The target is the FAD-binding domain of Saccharomyces cerevisiae NADH-cytochrome b5 reductase 1: NDFQSFPLVEKTILTHNTSMYKFGLPHADDVLGLPIGQHIVIKANINGKDITRSYTPTSLDGDTKGNFELLVKSYPTGNVSKMIGELKIGDSIQIKGPRGNYHYE

The starting binder is a nanobody, numbered sequentially rather than by an antibody scheme: ELQLVESGGGLVQAGGSLTVSCAASGRISSIAFMGWSRQAPGKERELVAVITQYGRAFYADTVKGRFTISRDNAKNTLYLQMNSLKPEDTAMYYCAATLNDPGGRKYWGQGTQVTVSG

In silico complex, binder last:
Amino acid sequence: NDFQSFPLVEKTILTHNTSMYKFGLPHADDVLGLPIGQHIVIKANINGKDITRSYTPTSLDGDTKGNFELLVKSYPTGNVSKMIGELKIGDSIQIKGPRGNYHYE
Amino acid sequence: ELQLVESGGGLVQAGGSLTVSCAASGRISSIAFMGWSRQAPGKERELVAVITQYGRAFYADTVKGRFTISRDNAKNTLYLQMNSLKPEDTAMYYCAATLNDPGGRKYWGQGTQVTVSG
């Protein structure tokens, strides 16, 4: 089990369907450790089944310590984006990373 | 399973102080973070404070500067020190723990009543 839980600590409404979500890391000096060009995997349990989706945080490791941020647009049929939109401060998100494709030419 | 038992609630005058405690027992090694929430009559439960497994704390704006969350890992006990109490702090205070298991399961205690008079 490579997923870890992090608390939502701030939510900023940007538009009617888009918000910025800030999650706290265990130590104030922590960074998420995500290489450029990679993403995290978010897990939601929906109707007893685990569903995963990839997200790219809007924060960069060098710019943000102790937190990471996601910009999430809610879709009527989105399972994971709907779950994120329903989080209250103090609720958890489960993430695993890094994942993706990166290279230098 | 994980069990959480709160204690230490009571009646206190405005401006006073109170500490509530939450004893955790059972399978505690997978806890990602713990916290306190409160529910006043006729209102939704709201977060008061969260503390990570490494002691980093986050607070609701309404209690920042007045309340302190802490944990004693040797005793598996979570604390909330409440200072400068106001009548609007009157609520049932619940301990919660979130695990690093599938689904991020959250466990709640039964609550302890804090009543601030005056």

The site spans target strands carrying Gln4 to Pro7, Lys43 and Gly90 to Gln94, and loops including Leu25 to Ala28. The binder's CDR2 lies against that loop, CDR1 and CDR3 meet the strands, and framework residues reach target Lys88 to Gly90. All structures and binding effects here are computed, not measured.

Problem: Judge the Arg56Asn and Gly103Asn mutant: does binding drop from the starting design?

Solution: No, predicted binding climbs sharply, and this mutant becomes the incumbent, the best design so far. In CDR2, Asn56 keeps arginine's hydrogen bonds to the backbone of target Leu25 and Gly66, perhaps more cheaply with a shorter, less flexible side chain. In CDR3, Asn103 only grazes target Lys43, Asp50 and Gln94. Neither edit can be credited alone.

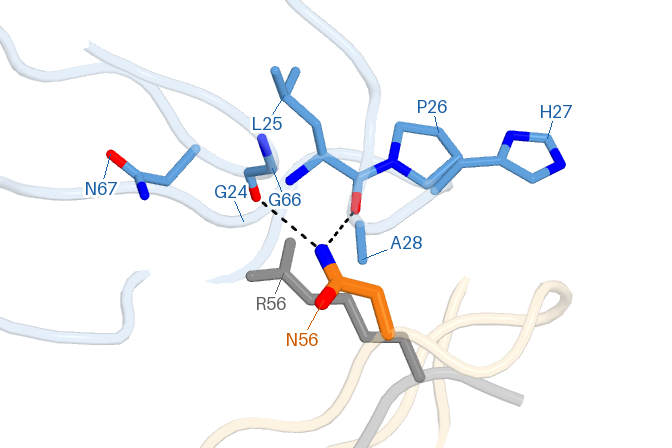
Arg56Asn near target Leu25 to Ala28 and Gly66, with the old side chain gray, the new orange and the target blue. Here and below, any dashes link polar atoms that lie close in one sampled model; only those that persist from model to model count as bonds in the text.

Problem: Consider Asn103Gly with Lys106Arg. Does this CDR3 pair raise, lower or preserve binding?

Solution: It lowers predicted binding. Arg106 adds a salt bridge to target Asp91, while Gly103 gives up light contact with target Lys43 and Asp50, and binder Asn100 leaves target Gln4. The new charge pair is evidently not enough.

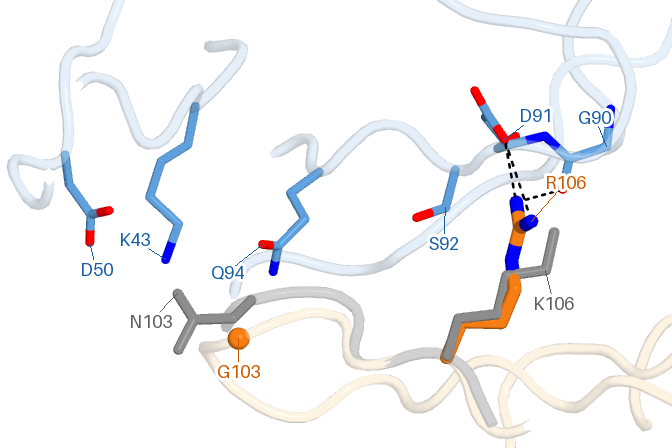
Lys106Arg and Asn103Gly with target Lys43, Asp50, Asp91 and Gln94.

Problem: Do Phe33Ile and Pro102Ser bring stronger binding than the incumbent's?

Solution: No, modelled binding weakens. In CDR1, Ile33 still meets target Phe6 and Pro7 but trades Ser92 for Ser5. In CDR3, Ser102 adds a backbone hydrogen bond to target Gln94, yet binder Leu99 and Asn100 lose their bonds to target Ser5, which may cost more.

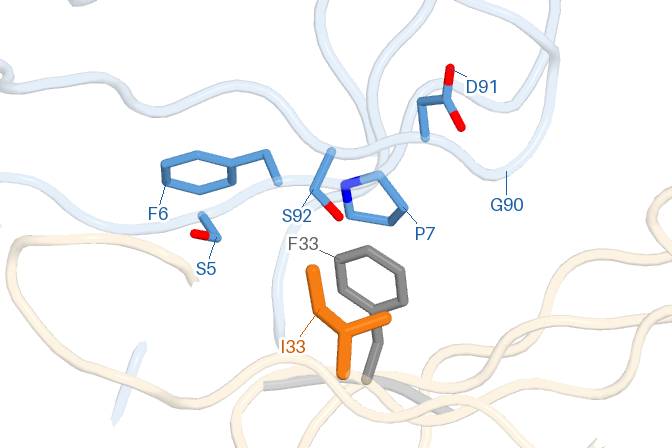
Phe33Ile with target Ser5, Phe6, Pro7 and Ser92.

Problem: Would Tyr54Thr with Asn103Trp weaken or strengthen the binder's grip?

Solution: The computed grip weakens. In CDR2, Thr54 gains hydrogen bonds to target His27 and the Pro26 backbone but loses tyrosine's packing against that proline. Trp103 merely skims the target, so its large ring probably offers little in return.

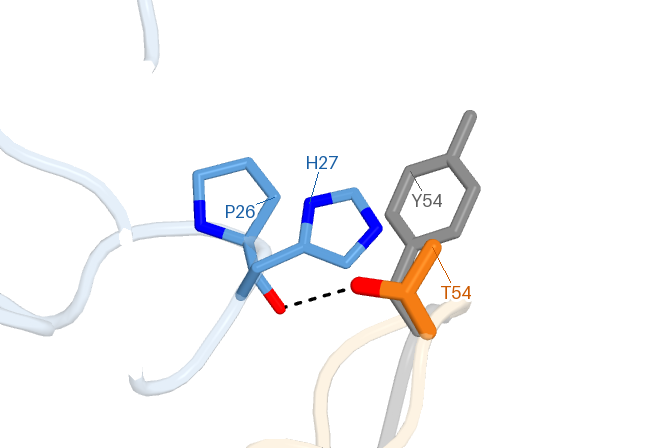
Tyr54Thr with target Pro26 and His27.

Problem: Is the interaction likely to be reinforced by Asn100Glu and Pro102Glu?

Solution: No, it is predicted to stay about the same, and the incumbent stands. In CDR3, Glu100 preserves contact with target Gln4 and the hydrogen bond to the Ser5 backbone, adding another to that serine. Glu102 has no lasting contact, losing the backbone bond to target Lys43. Gains and losses may cancel.

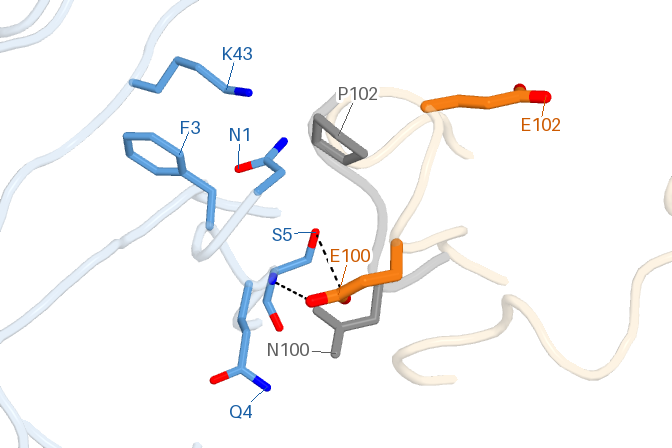
Asn100Glu and Pro102Glu with target Gln4, Ser5 and Lys43.

Problem: Judge the Asn100Leu and Gly104His mutant: does binding drop?

Solution: Yes, predicted binding drops steeply. Leucine's side chain cannot hydrogen-bond, and position 100 lets go of target Gln4 and Ser5, while binder Leu99 also loses its Ser5 bond. His104 bonds to target Ser5 and Gln94, but its bulk may displace the rest of CDR3.

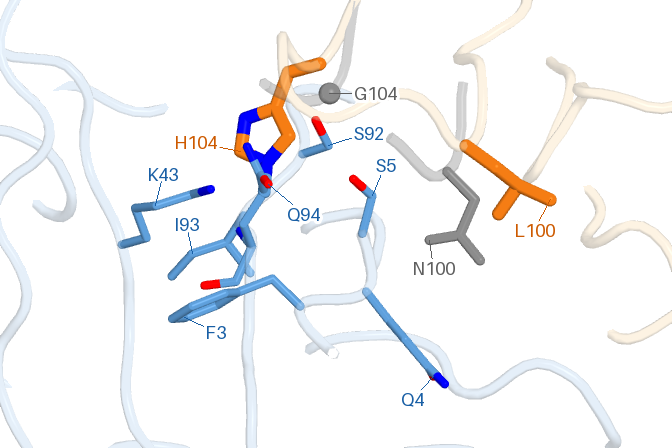
Gly104His and Asn100Leu with target Gln4, Ser5, Ile93 and Gln94.

Problem: Consider Phe33His with Lys106Arg. Is binding raised, lowered or preserved?

Solution: It is lowered in the prediction. His33 keeps target Pro7 and hydrogen-bonds to Ser92 but loses Phe6, suggesting that a smaller, polar ring suits this hydrophobic patch less well. Arg106 again pairs with target Asp91 without rescuing the mutant.

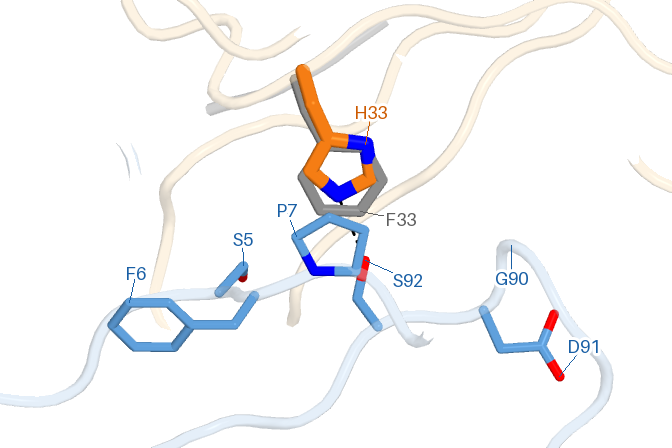
Phe33His with target Phe6, Pro7 and Ser92.

Problem: Do Asp101Tyr and Gly104Asn give stronger binding than the incumbent's?

Solution: No, computed binding roughly matches it, so neither CDR3 edit is kept. Asp101 only brushes the target, and Tyr101 finds no stable partner. Asn104 improves on glycine's faint contacts by hydrogen-bonding to target Ser92 and resting against Gln94, perhaps offset by binder Pro102 losing its bond to target Lys43.

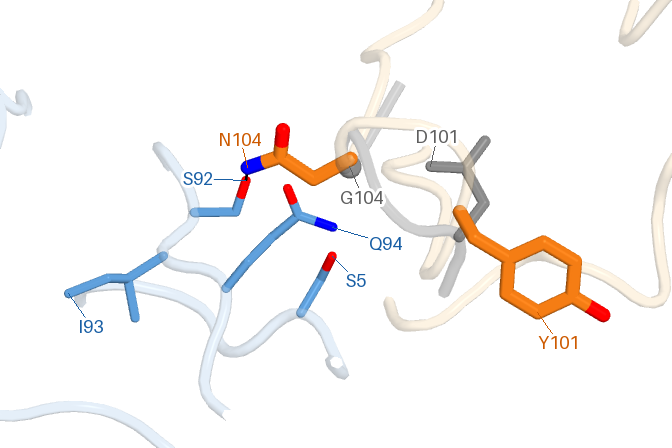
Gly104Asn and Asp101Tyr with target Ser5, Ser92 and Gln94.

Problem: Would Phe33Trp with Pro102Leu loosen or tighten the grip?

Solution: The modelled grip loosens greatly. Despite its size, Trp33 retains only target Pro7, losing Phe6 and Ser92, so it may fit this patch poorly. Leu102 loses the backbone bond to target Lys43, and binder Leu99 its bond to target Ser5.

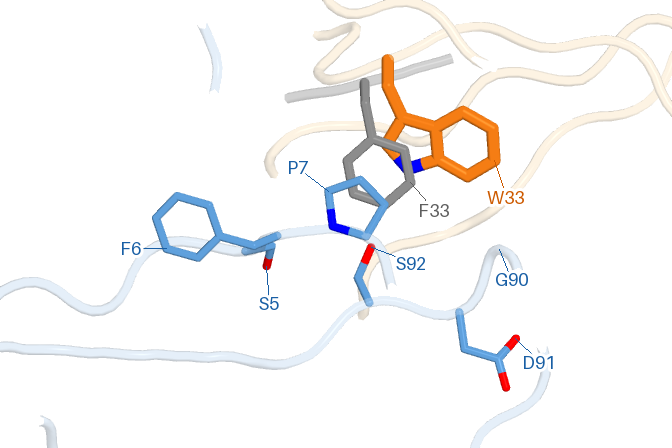
Phe33Trp with target Phe6, Pro7 and Ser92.

Problem: Are Thr52Tyr and Asn100Tyr likely to reinforce the interaction?

Solution: No, they are expected to undermine it. In CDR2, Thr52 meets only target Pro26, whereas Tyr52 spreads across Pro7 and Gly24 to Pro26. However, Tyr100 forfeits target Gln4 and the Ser5 backbone bond, as leucine does there, which may outweigh the broader packing.

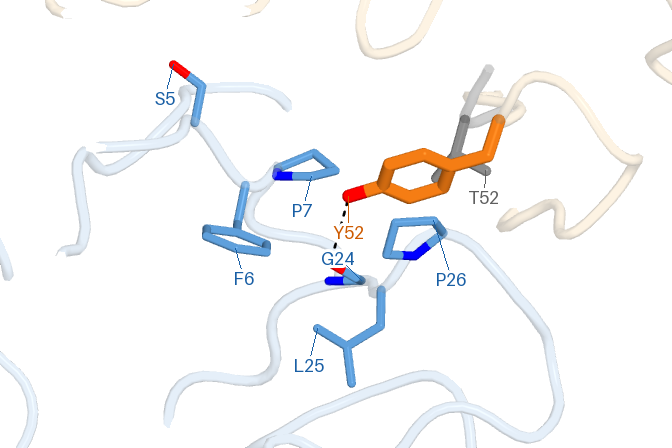
Thr52Tyr with target Pro7 and Gly24 to Pro26.

Problem: Judge the Thr52Leu and Gly55Met mutant: does binding fall?

Solution: No, predicted binding rises, and both CDR2 edits enter the incumbent. Leu52 exchanges threonine's hydrogen bond to the target Pro26 backbone for packing against Pro7, Leu25 and Pro26, a plausible home for a nonpolar side chain. The backbones of binder Met55 and Tyr54 now bond to that of target Pro26, so it still has polar partners.

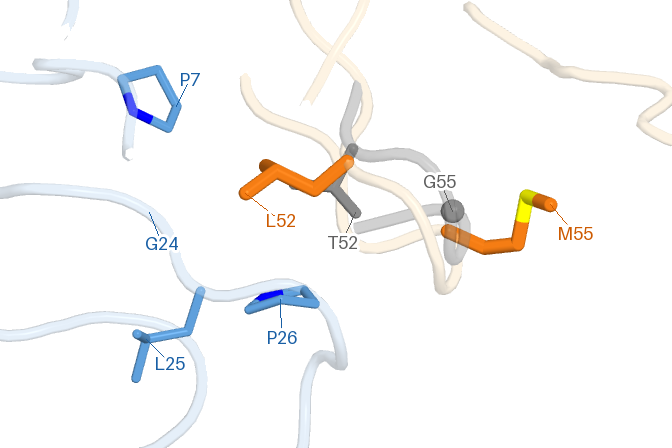
Thr52Leu and Gly55Met with target Pro7, Leu25 and Pro26.

Problem: Consider Leu52Ile with Tyr54Leu. Does binding rise, fall or hold?

Solution: Computed binding falls sharply. Ile52 keeps leucine's partners and adds target Gly24, but Leu54 loses tyrosine's hold on target Pro26 and His27, and binder Asn56 loses a backbone bond to Pro26. Aromatic rings often stack well on proline, so the missing ring is the likelier cause.

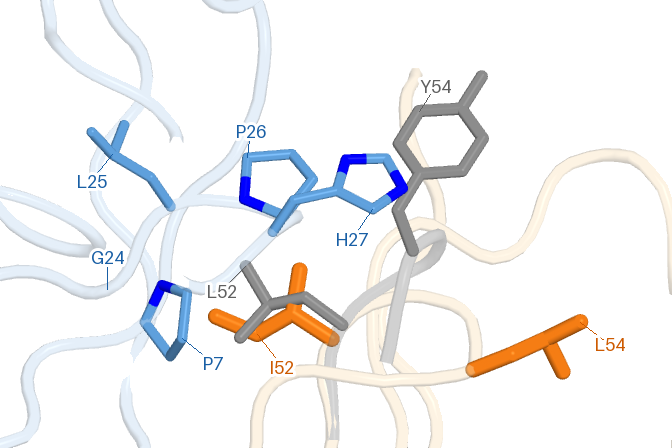
Leu52Ile and Tyr54Leu with target Pro7 and Gly24 to His27.

Problem: Do Met55Gly and Pro102Glu bring stronger binding than the incumbent's?

Solution: Yes, slightly stronger in the prediction, and both are carried forward. Gly55 keeps the backbone bond to target Pro26, suggesting that methionine is dispensable and Leu52 explains the earlier gain. Glu102 gives up the backbone bond to target Lys43, while binder Gly104 gains one to target Gln94. These contacts do not clearly explain the improvement.

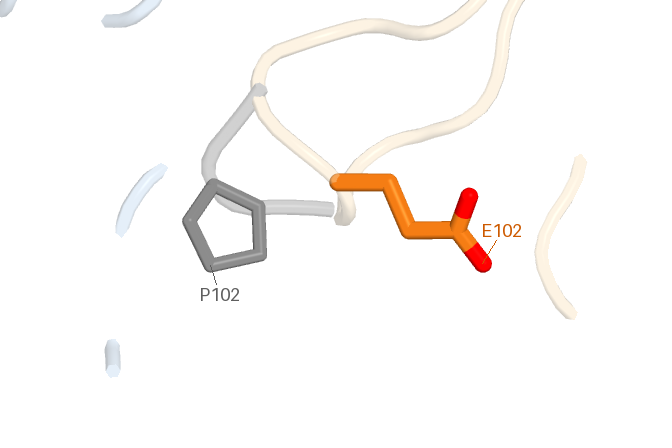
Pro102Glu, with the old binder laid onto the new pose and no target residue near enough to draw.

Problem: Would Phe58His with Asn100His weaken or strengthen the grip?

Solution: Neither: the modelled grip is essentially unchanged, and the incumbent stays. His100 retains target Gln4 and the Ser5 backbone bond, apparently standing in for asparagine. In CDR2, His58 keeps phenylalanine's contact with target Val9 but loses Gly24.

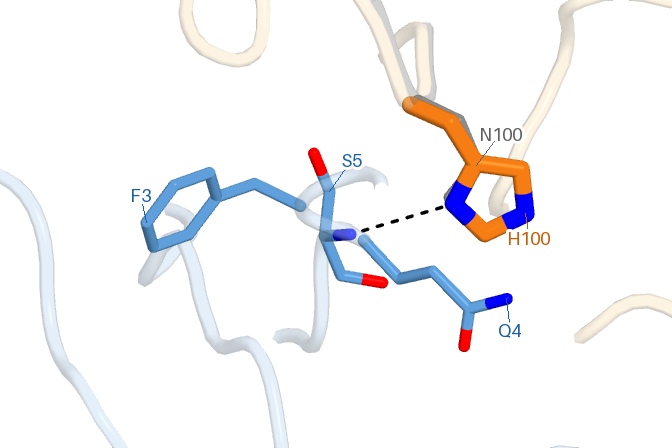
Asn100His with target Phe3, Gln4 and Ser5.

Problem: Is the interaction likely to be reinforced by Leu52Thr and Asn100Arg?

Solution: No, it is predicted to weaken. Thr52 regains its hydrogen bond to target Pro26 but surrenders Pro7 and Leu25, and binder Tyr54 and Asn56 lose their backbone bonds to Pro26. Arg100 loses the bond to target Ser5. Both edits plausibly contribute.

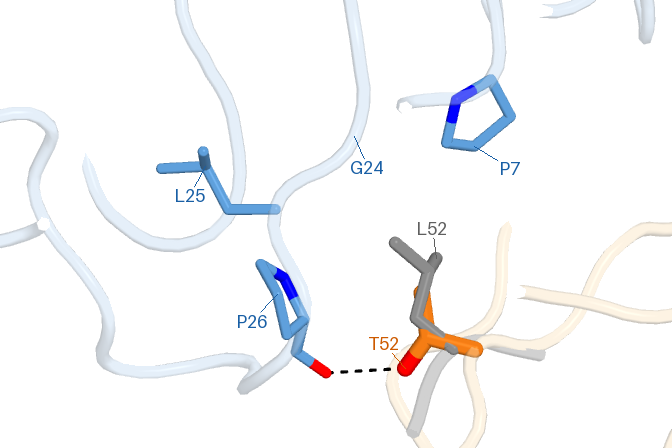
Leu52Thr with target Pro7, Leu25 and Pro26.

Problem: Judge the Asn56Arg and Asn100Arg mutant: does binding drop?

Solution: Yes, computed binding drops a long way. Arg56 still bonds to target Leu25 and Gly66 but lacks the backbone bond to Pro26, and binder Leu52 slips off that proline. Arg100 again loses the bond to target Ser5. Alongside the first mutant, this suggests asparagine suits position 56 better.

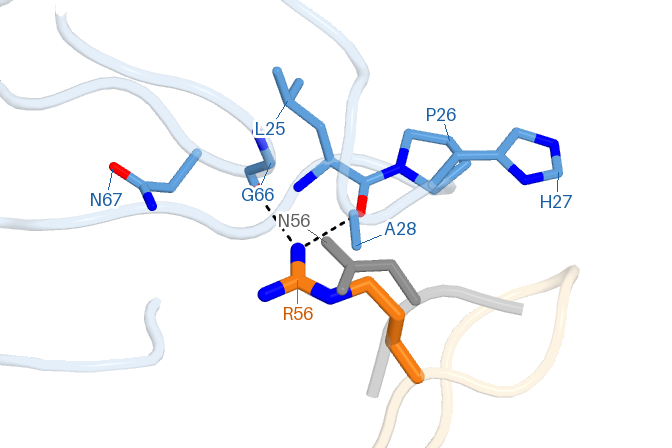
Asn56Arg with target Leu25 to Ala28 and Gly66.

Problem: Consider Phe33Met with Lys106Leu. Does the pair raise, lower or preserve binding?

Solution: It lowers predicted binding severely. The edits remove the ring lying on target Ser5, Phe6, Pro7 and Ser92, and the amine bonding to the target Gly90 backbone. The mutant cannot be placed reliably on the target, so its new contacts are unknown.

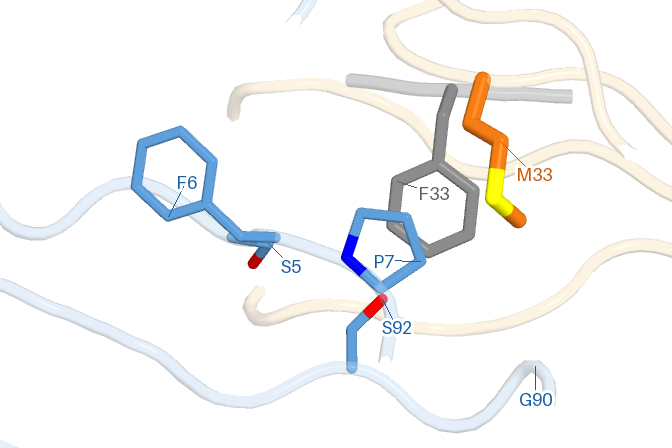
Phe33Met with target Ser5, Phe6, Pro7 and Ser92.

The best design overall carries Thr52Leu, Arg56Asn, Pro102Glu and Gly103Asn, and is predicted to bind far better than the start, with a confidently modelled interface: ELQLVESGGGLVQAGGSLTVSCAASGRISSIAFMGWSRQAPGKERELVAVILQYGNAFYADTVKGRFTISRDNAKNTLYLQMNSLKPEDTAMYYCAATLNDENGRKYWGQGTQVTVSG

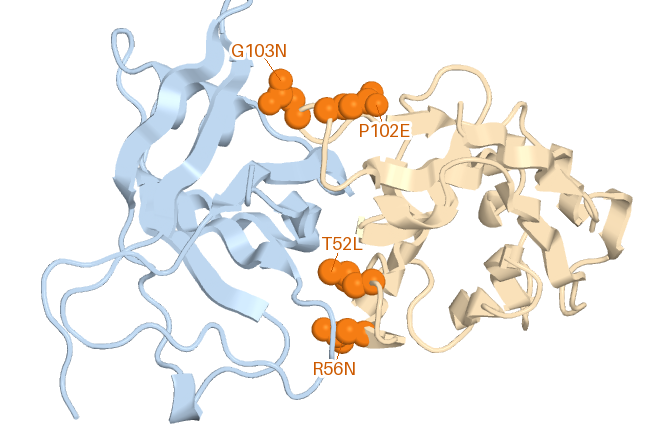
The final complex, target pale blue and binder pale orange, with side chains that differ from the start as orange spheres.

Because edits come in pairs, preferences at single positions are inferences. Around target Pro26, the predictions favor nonpolar packing combined with backbone hydrogen bonds: leucine at binder position 52, tyrosine's ring at 54 and a compact asparagine at 56, with glycine sufficient at 55.

On the strands, they favor binder Phe33 against target Phe6 and Pro7, and a side chain at binder position 100 that hydrogen-bonds to the target Ser5 backbone, as asparagine, glutamate and histidine do. Further support comes from binder Glu44, Leu47, Phe58, Asn103 and Lys106, which meet target Lys88, Ile89, Val9, Lys43 and Gly90 respectively.

In the binder, the predictions disfavor isoleucine, histidine, tryptophan or methionine at 33, threonine or leucine at 54, arginine at 56 or 106, and leucine, tyrosine or arginine at 100. New contacts elsewhere do not appear to repay a weakened hold on target Ser5 or Pro26.